A minibinder against a MerR-family regulator from Ekhidna

Target sequence: MSVYSIKDLEHLSGIKAHTIRIWEQRYKLFSPQRTATNIRYYNDNDLKLILNIALLKNHGFKISKIVAMPQEVIQDEVRKVGLANQSFDEKISTLTLAMVELDENLFTKSIDTCIAKFGFEDAMLRIVYPFMRKIGILWLSNSINPAQEHFISHLVRQKLIAKTDEIDMNTKGPLILLFLPEGELHELGLLFANLQLRQNGIKTIFFGQTVPLEALEEVYNQLNPEYMLTAMTTAPKPSEIQKYVNTLSSKFEDCSIYITGGRIIDQDIALPSNVSILNQLEDLIQITQDVTNSKS

Starting binder, 76 residues: NEDELKLEEAKEEFEELFEKFRDEFGEYLLKYTKEDYKEIHERMKDRLSRKYGLNEENIKKFDEFIREVLRKYVDL

The target was a MerR-family DNA-binding transcriptional regulator from Ekhidna, or possibly one domain of it. The site centred on a target helix bearing Arg133, Gly136, Ile137, Trp139 and Leu140, and extended to the region around His186, Leu188 and Thr260 to Asp266. The binder approached it mainly with its first two helices and the loop between them.

All structures were modelled, and every effect on binding was computed from those models rather than measured. Each variant was built on the best design so far, the incumbent, and compared with it. Substituted residues are always the binder's, and the partners they touch are the target's.

1. Tyr28Ser+Met44Phe changed a loop tyrosine that lay against Thr260 and a second-helix methionine that rested on Leu140. This variant's predicted binding was far weaker than the incumbent's. No reliable pose emerged, leaving no new contacts to inspect. Serine gives up most of a ring's surface and phenylalanine is stiffer than methionine, so either could have spoiled the fit.

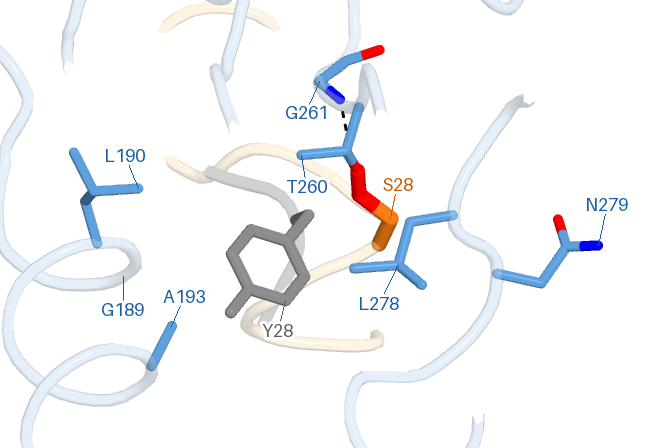
Tyr28Ser near the target's Thr260 and Leu278, with the old side chain gray, the new one orange and target residues blue. These views use one predicted model apiece and draw its polar contacts as dashes; a bond that most other predictions lack is treated as absent in the text.

2. Leu17Ala+Met44Trp replaced a first-helix leucine that only grazed Trp139 and Leu140, along with the methionine on Leu140. In the prediction, this looked like a step backward. The binder could not be placed with confidence. Tryptophan may have been too bulky, though alanine could also have loosened the binder's own packing.

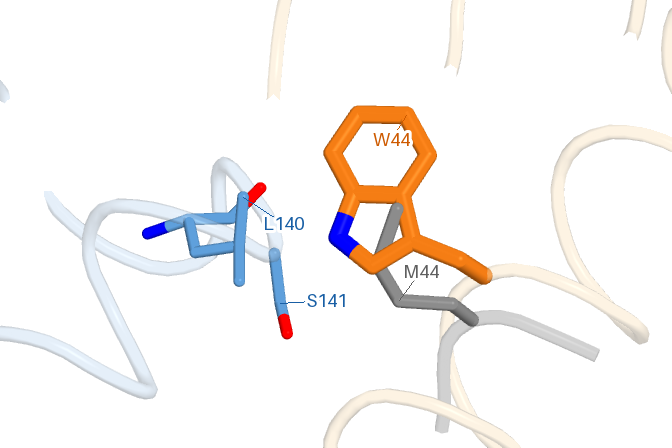
Met44Trp beside the target's Leu140 and Ser141.

3. Ile40Leu+Met44Tyr altered neighbouring turns of the second helix, where Ile40 touched Ile137 and Leu140, and Met44 shared Leu140. The variant was predicted to perform far worse than the incumbent, again without a dependable pose. Every aromatic at position 44 had accompanied a loss, suggesting that this spot suited a slender, flexible chain, although none was tested alone.

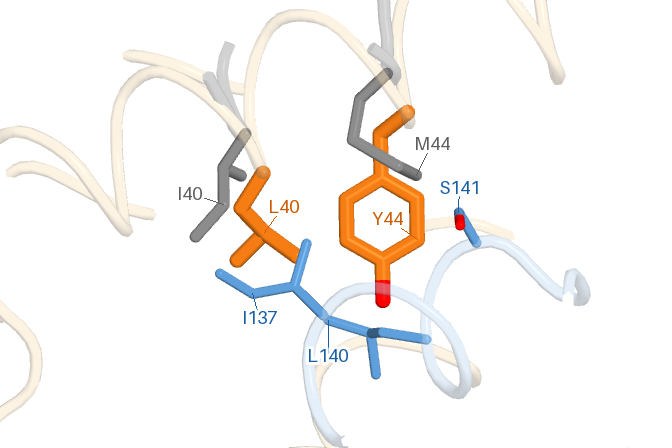
Ile40Leu+Met44Tyr with the target's Ile137, Leu140 and Ser141.

4. Phe25Tyr+Tyr73Leu changed a ring seated against Gly136, Trp139 and Glu149, and a third-helix tyrosine touching Asp266. The computed effect was to reduce affinity. The binding geometry was left uncertain. Burying a hydroxyl at position 25 might have been costly, but that cannot be separated from losing the ring at 73.

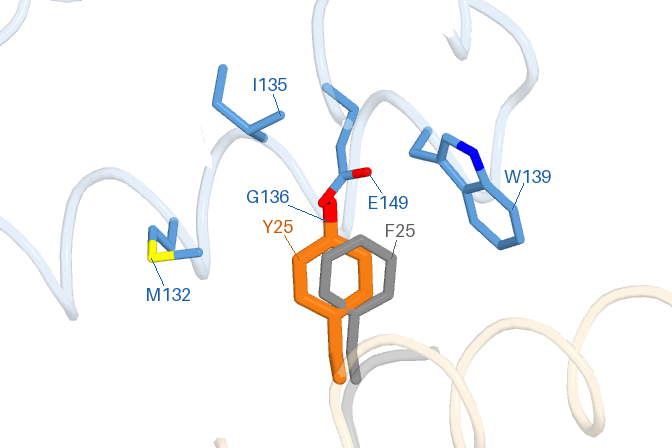
Phe25Tyr among the target's Gly136, Trp139 and Glu149.

5. Arg22His+Glu39Met removed an arginine that hydrogen-bonded to the Gly262 backbone and formed a salt bridge with Asp266, plus a glutamate lying against Ile137. Modelled binding was weaker than the incumbent's, and no convincing arrangement was found. Histidine is shorter than arginine and mostly uncharged, so it plausibly served neither partner, though the methionine may have contributed.

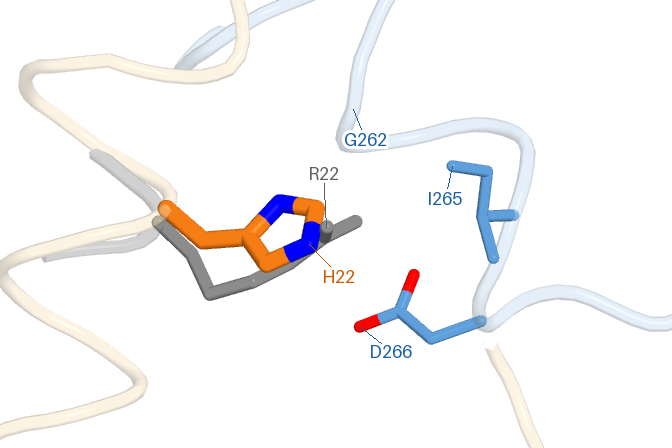
Arg22His near the target's Gly262 and Asp266.

6. Glu24Tyr+Tyr28Val replaced a glutamate that leaned on Trp139, close to the like-charged Glu149, and the tyrosine on Thr260. The prediction made this a wash, and the incumbent stayed. Tyr24 kept the Trp139 contact and Val28 kept Thr260. Binder Leu30 gained Met132, while binder Arg43 lost its hydrogen bond to Ser141. Relief of charge repulsion may have been offset elsewhere, but a small hydrophobe at 28 was tolerated in this pairing.

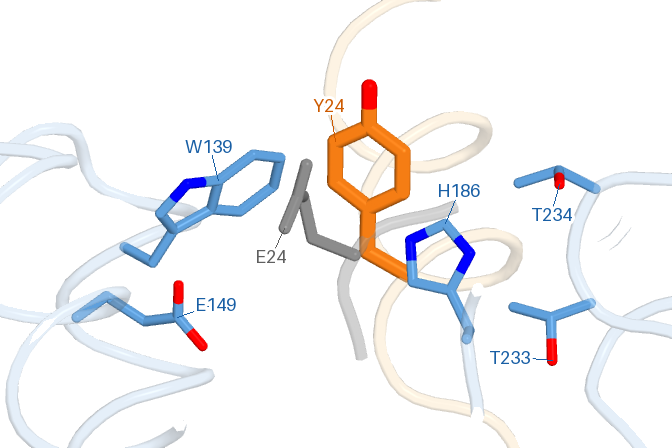
Glu24Tyr with the target's Trp139, Glu149 and His186.

7. Phe21Tyr+Glu24Gly changed a ring covering Gly136, Trp139 and Leu140, together with the glutamate near Glu149. Against the target, the variant was predicted to fare worse than the incumbent. It had no trustworthy pose. Glycine tends to destabilize helices and offers Trp139 no side chain, while tyrosine brings a hydroxyl to a greasy patch; either could have outweighed removing the repulsion.

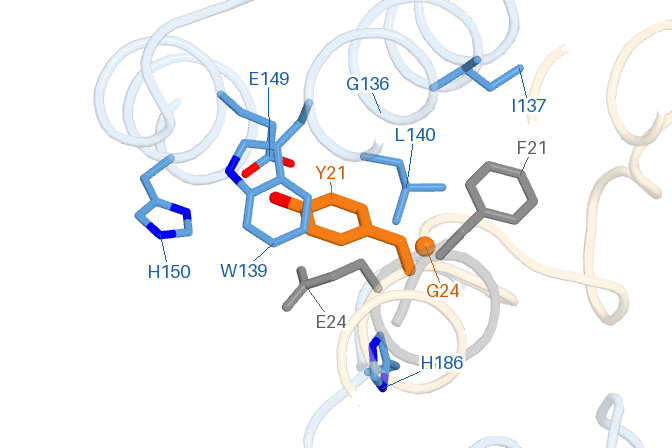
Phe21Tyr+Glu24Gly near the target's Gly136, Trp139, Leu140 and Glu149.

8. Glu24Arg+Glu27Leu reversed the charge facing Glu149 and replaced a loop glutamate that touched His186 and Leu188 and hydrogen-bonded to the backbone of Leu188 and Gly189. The pair was computed to enhance affinity and became the incumbent. Arg24 lay against Trp139, formed a salt bridge with Glu149 and hydrogen-bonded to His150, while Leu27 touched His186 and Thr233. Binder Tyr28 picked up Leu188, although binder Arg22 lost its bridge to Asp266 and binder Tyr32 its bond to the Arg133 backbone. Turning repulsion into attraction seemed the likeliest benefit, but this variant alone could not apportion credit.

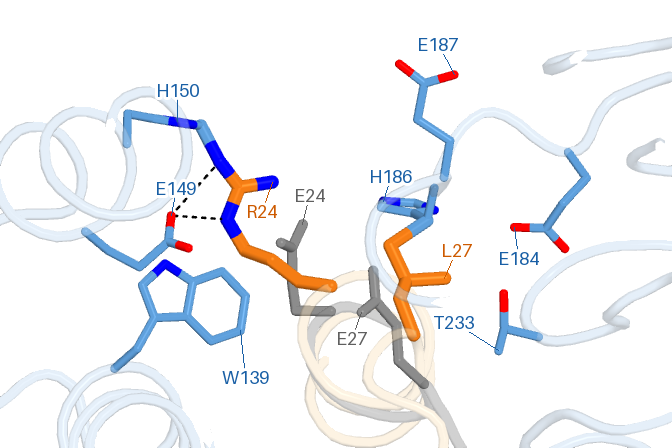
Glu24Arg+Glu27Leu with the target's Trp139, Glu149, His150, His186 and Thr233.

9. Tyr28Phe removed only the hydroxyl from a ring that now touched Met132 and Leu188. Predicted binding was stronger than the incumbent's, and the substitution was carried forward. Phe28 settled among Thr260, Leu278, Gln280, Leu281 and Leu284, and binder Leu29 and Leu30 gained Phe192 and Met132, respectively. Without a hydroxyl to satisfy, the ring could presumably enter this leucine-rich pocket.

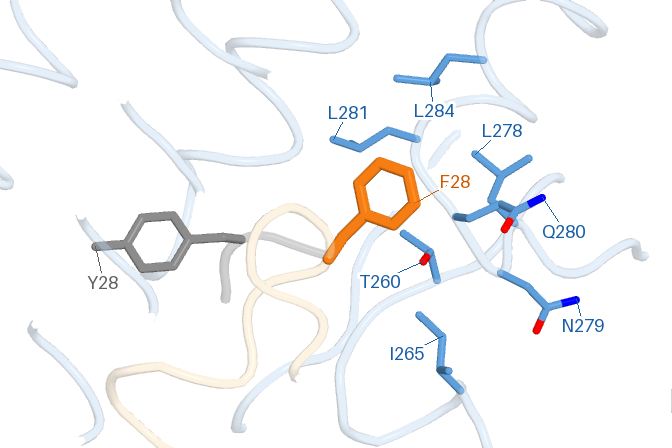
Tyr28Phe, with the old binder laid onto the new pose, near the target's Thr260, Leu278, Leu281 and Leu284.

10. Lys31Tyr+Arg47Lys changed a loop lysine bonded to the Asn279 backbone and a second-helix arginine that bonded to the Leu140 backbone and touched Ser141 and Asn142. The modelled result was a setback. The pose shifted, with Tyr31 against Tyr129 and Lys47 touching Ser141 and bonding to Ser143. Binder Leu27 gained Leu190 and Ala231, but binder Phe28 traded Thr260, Leu278 and Leu281 for Tyr129. Either substitution might have displaced the binder.

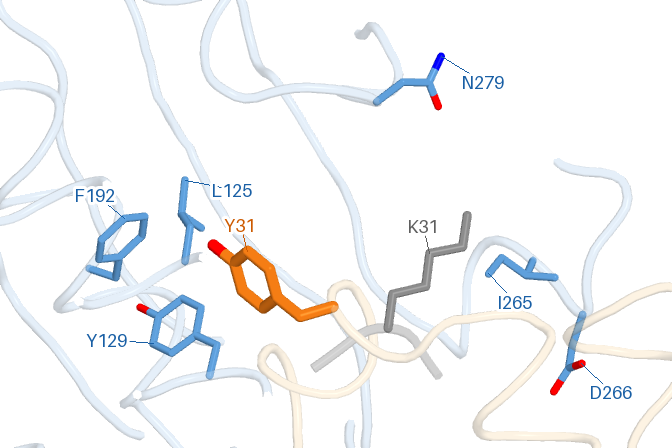
Lys31Tyr near the target's Tyr129, Phe192 and Asn279.

11. Asp36Lys+Arg50Lys replaced two second-helix residues, an aspartate against Ile137 and an arginine against Ile39. The variant was predicted to perform far worse than the incumbent. Lys36 still touched Ile137, Lys50 found no lasting partner, and binder Phe28 lost Thr260 and Leu281. A positive charge near the target's Arg133 and Lys134 may have been unwelcome, but the contacts did not clearly explain so large a drop.

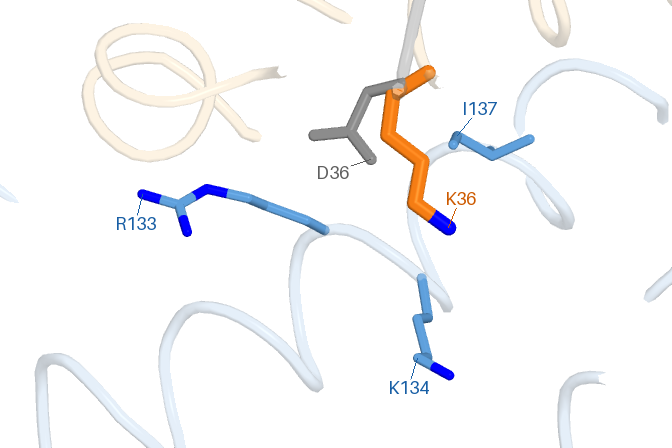
Asp36Lys beside the target's Arg133, Lys134 and Ile137.

12. Lys31Tyr was then tried alone, again replacing the lysine bonded to the Asn279 backbone. Its computed effect on affinity was about neutral, and it was not kept. Tyr31 met Tyr129, Phe192 and Leu281, while binder Phe28 lost Thr260, Leu278 and Leu281, as though the rings competed for one surface. This pointed to Arg47Lys, alone or in combination, as the liability in variant 10.

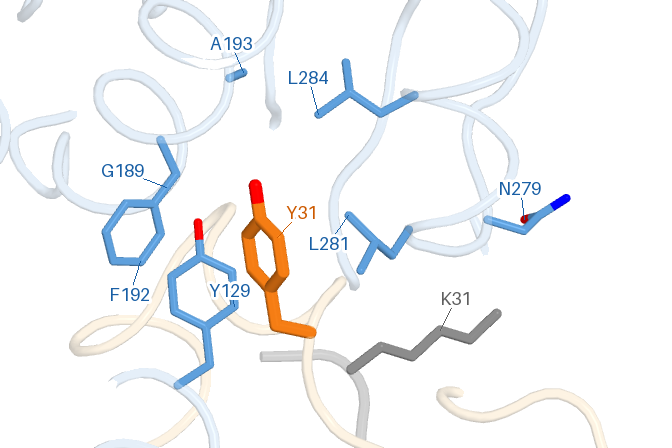
Lys31Tyr with the target's Tyr129, Phe192 and Leu281.

13. Leu27Glu restored the starting residue in place of a leucine that now rested on Leu188. Predicted binding was on par with the incumbent's, so leucine stayed. Glu27 recovered its contacts with His186 and Leu188 and its hydrogen bonds to the Leu188 and Gly189 backbone. Polar bonding and hydrophobic contact seemed interchangeable here, implying that Glu24Arg had supplied most of the gain in variant 8.

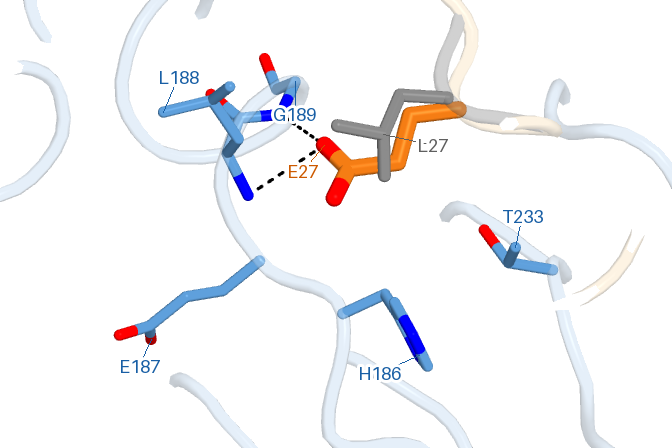
Leu27Glu beside the target's His186, Leu188 and Gly189.

14. Arg22His+Leu27Tyr replaced the arginine bonded to the Gly262 backbone and the leucine on Leu188. In the model, this looked like a large step backward. His22 only brushed Thr233, Thr234 and Gly262, Tyr27 lay against Ile265 instead of Leu188, and binder Arg50 lost Ile39. Both variants containing His22 had lost ground, which cast suspicion on it, though the displaced tyrosine could share the blame.

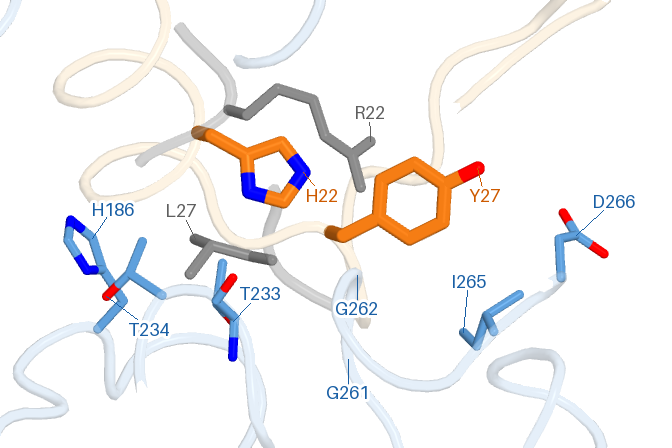
Arg22His+Leu27Tyr near the target's Thr233, Thr234, Gly262 and Ile265.

15. Leu17Arg+Arg50Asp changed a leucine that scarcely reached Leu140 and the arginine against Ile39. The variant was predicted to outperform the incumbent and replaced it. Arg17 bonded to the Leu140 backbone and touched Ser141 and Asn142, taking over contacts that binder Arg47 gave up. Asp50 hydrogen-bonded to Thr35 and Thr37. Elsewhere on the binder, Phe28 gained Phe192, Lys31 bridged to Asp266 and Arg43 reached Ile137. Both new side chains appeared well matched to polar partners, and neither could be credited alone.

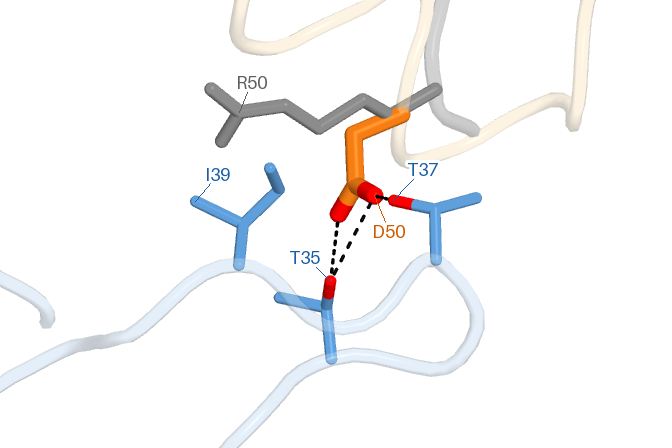
Arg50Asp with the target's Thr35, Thr37 and Ile39.

16. Arg17Leu+Phe28Tyr reverted the arginine bonded to the Leu140 backbone and the phenylalanine enclosed by Gly189, Phe192, Thr260, Leu278, Gln280, Leu281 and Leu284. The computed effect was a large loss of affinity. Leu17 merely skimmed Trp139 and Leu140, and Tyr28 sat against Thr260 and Ile265, away from the leucines. The binder also lost contacts from Leu29 to Tyr129, Leu30 to Arg133 and Lys31 to Asp266. This agreed with variant 9 in suggesting that the pocket disfavored a hydroxyl, although losing Arg17 may have added to the cost.

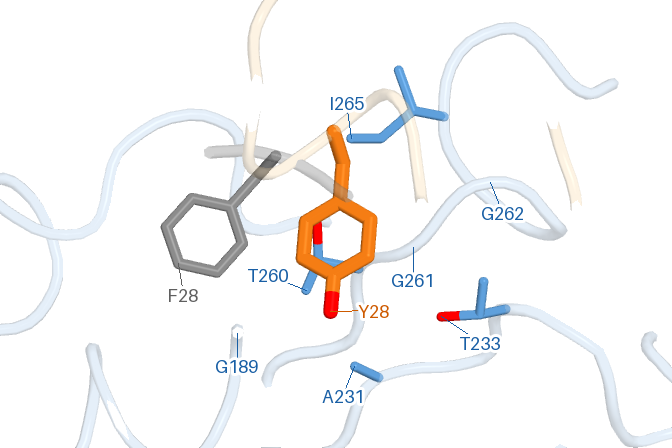
Phe28Tyr near the target's Thr260, Gly262 and Ile265.

The best design overall was variant 15, carrying Leu17Arg+Glu24Arg+Glu27Leu+Tyr28Phe+Arg50Asp. It had a confidently modelled interface and was predicted to bind far better than the starting binder.

Final sequence: NEDELKLEEAKEEFEERFEKFRDRFGLFLLKYTKEDYKEIHERMKDRLSDKYGLNEENIKKFDEFIREVLRKYVDL

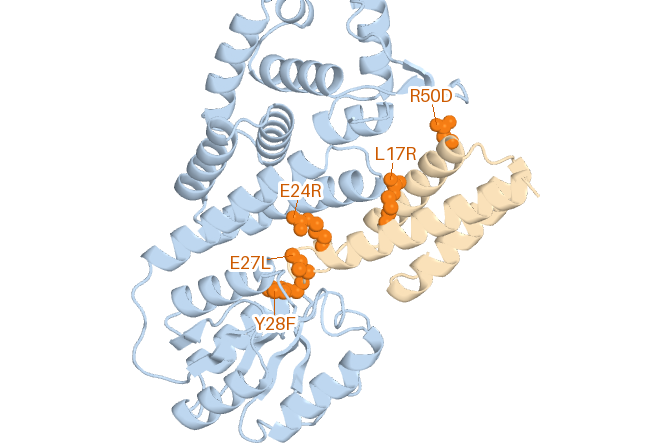
The whole final complex, with the target pale blue, the binder pale orange and side chains that differ from the start as orange spheres.

For this target, the predictions favor a hydrophobic centre with well-matched polar edges. The clearest preference was for phenylalanine at binder position 28, in the pocket lined by the target's Phe192, Leu278, Leu281 and Leu284. Next came arginine at 24, lying along Trp139 and pairing with Glu149. Binder Phe21, Phe25, Ile40 and Met44 covered the target's Gly136 to Leu140 surface, with Leu29 and Leu30 against Tyr129. At the edges, Arg17 for the Leu140 backbone and Asp50 for Thr35 and Thr37 were favored as a pair. Binder position 27 accepted leucine or glutamate, and 31 lysine or tyrosine.

The predictions argue most directly against tyrosine at binder position 28. They also caution against aromatics at 44, tyrosine at 21, 25 or 27, histidine at 22, glycine at 24, and lysine at 36, 47 or 50, though each was seen only alongside another substitution.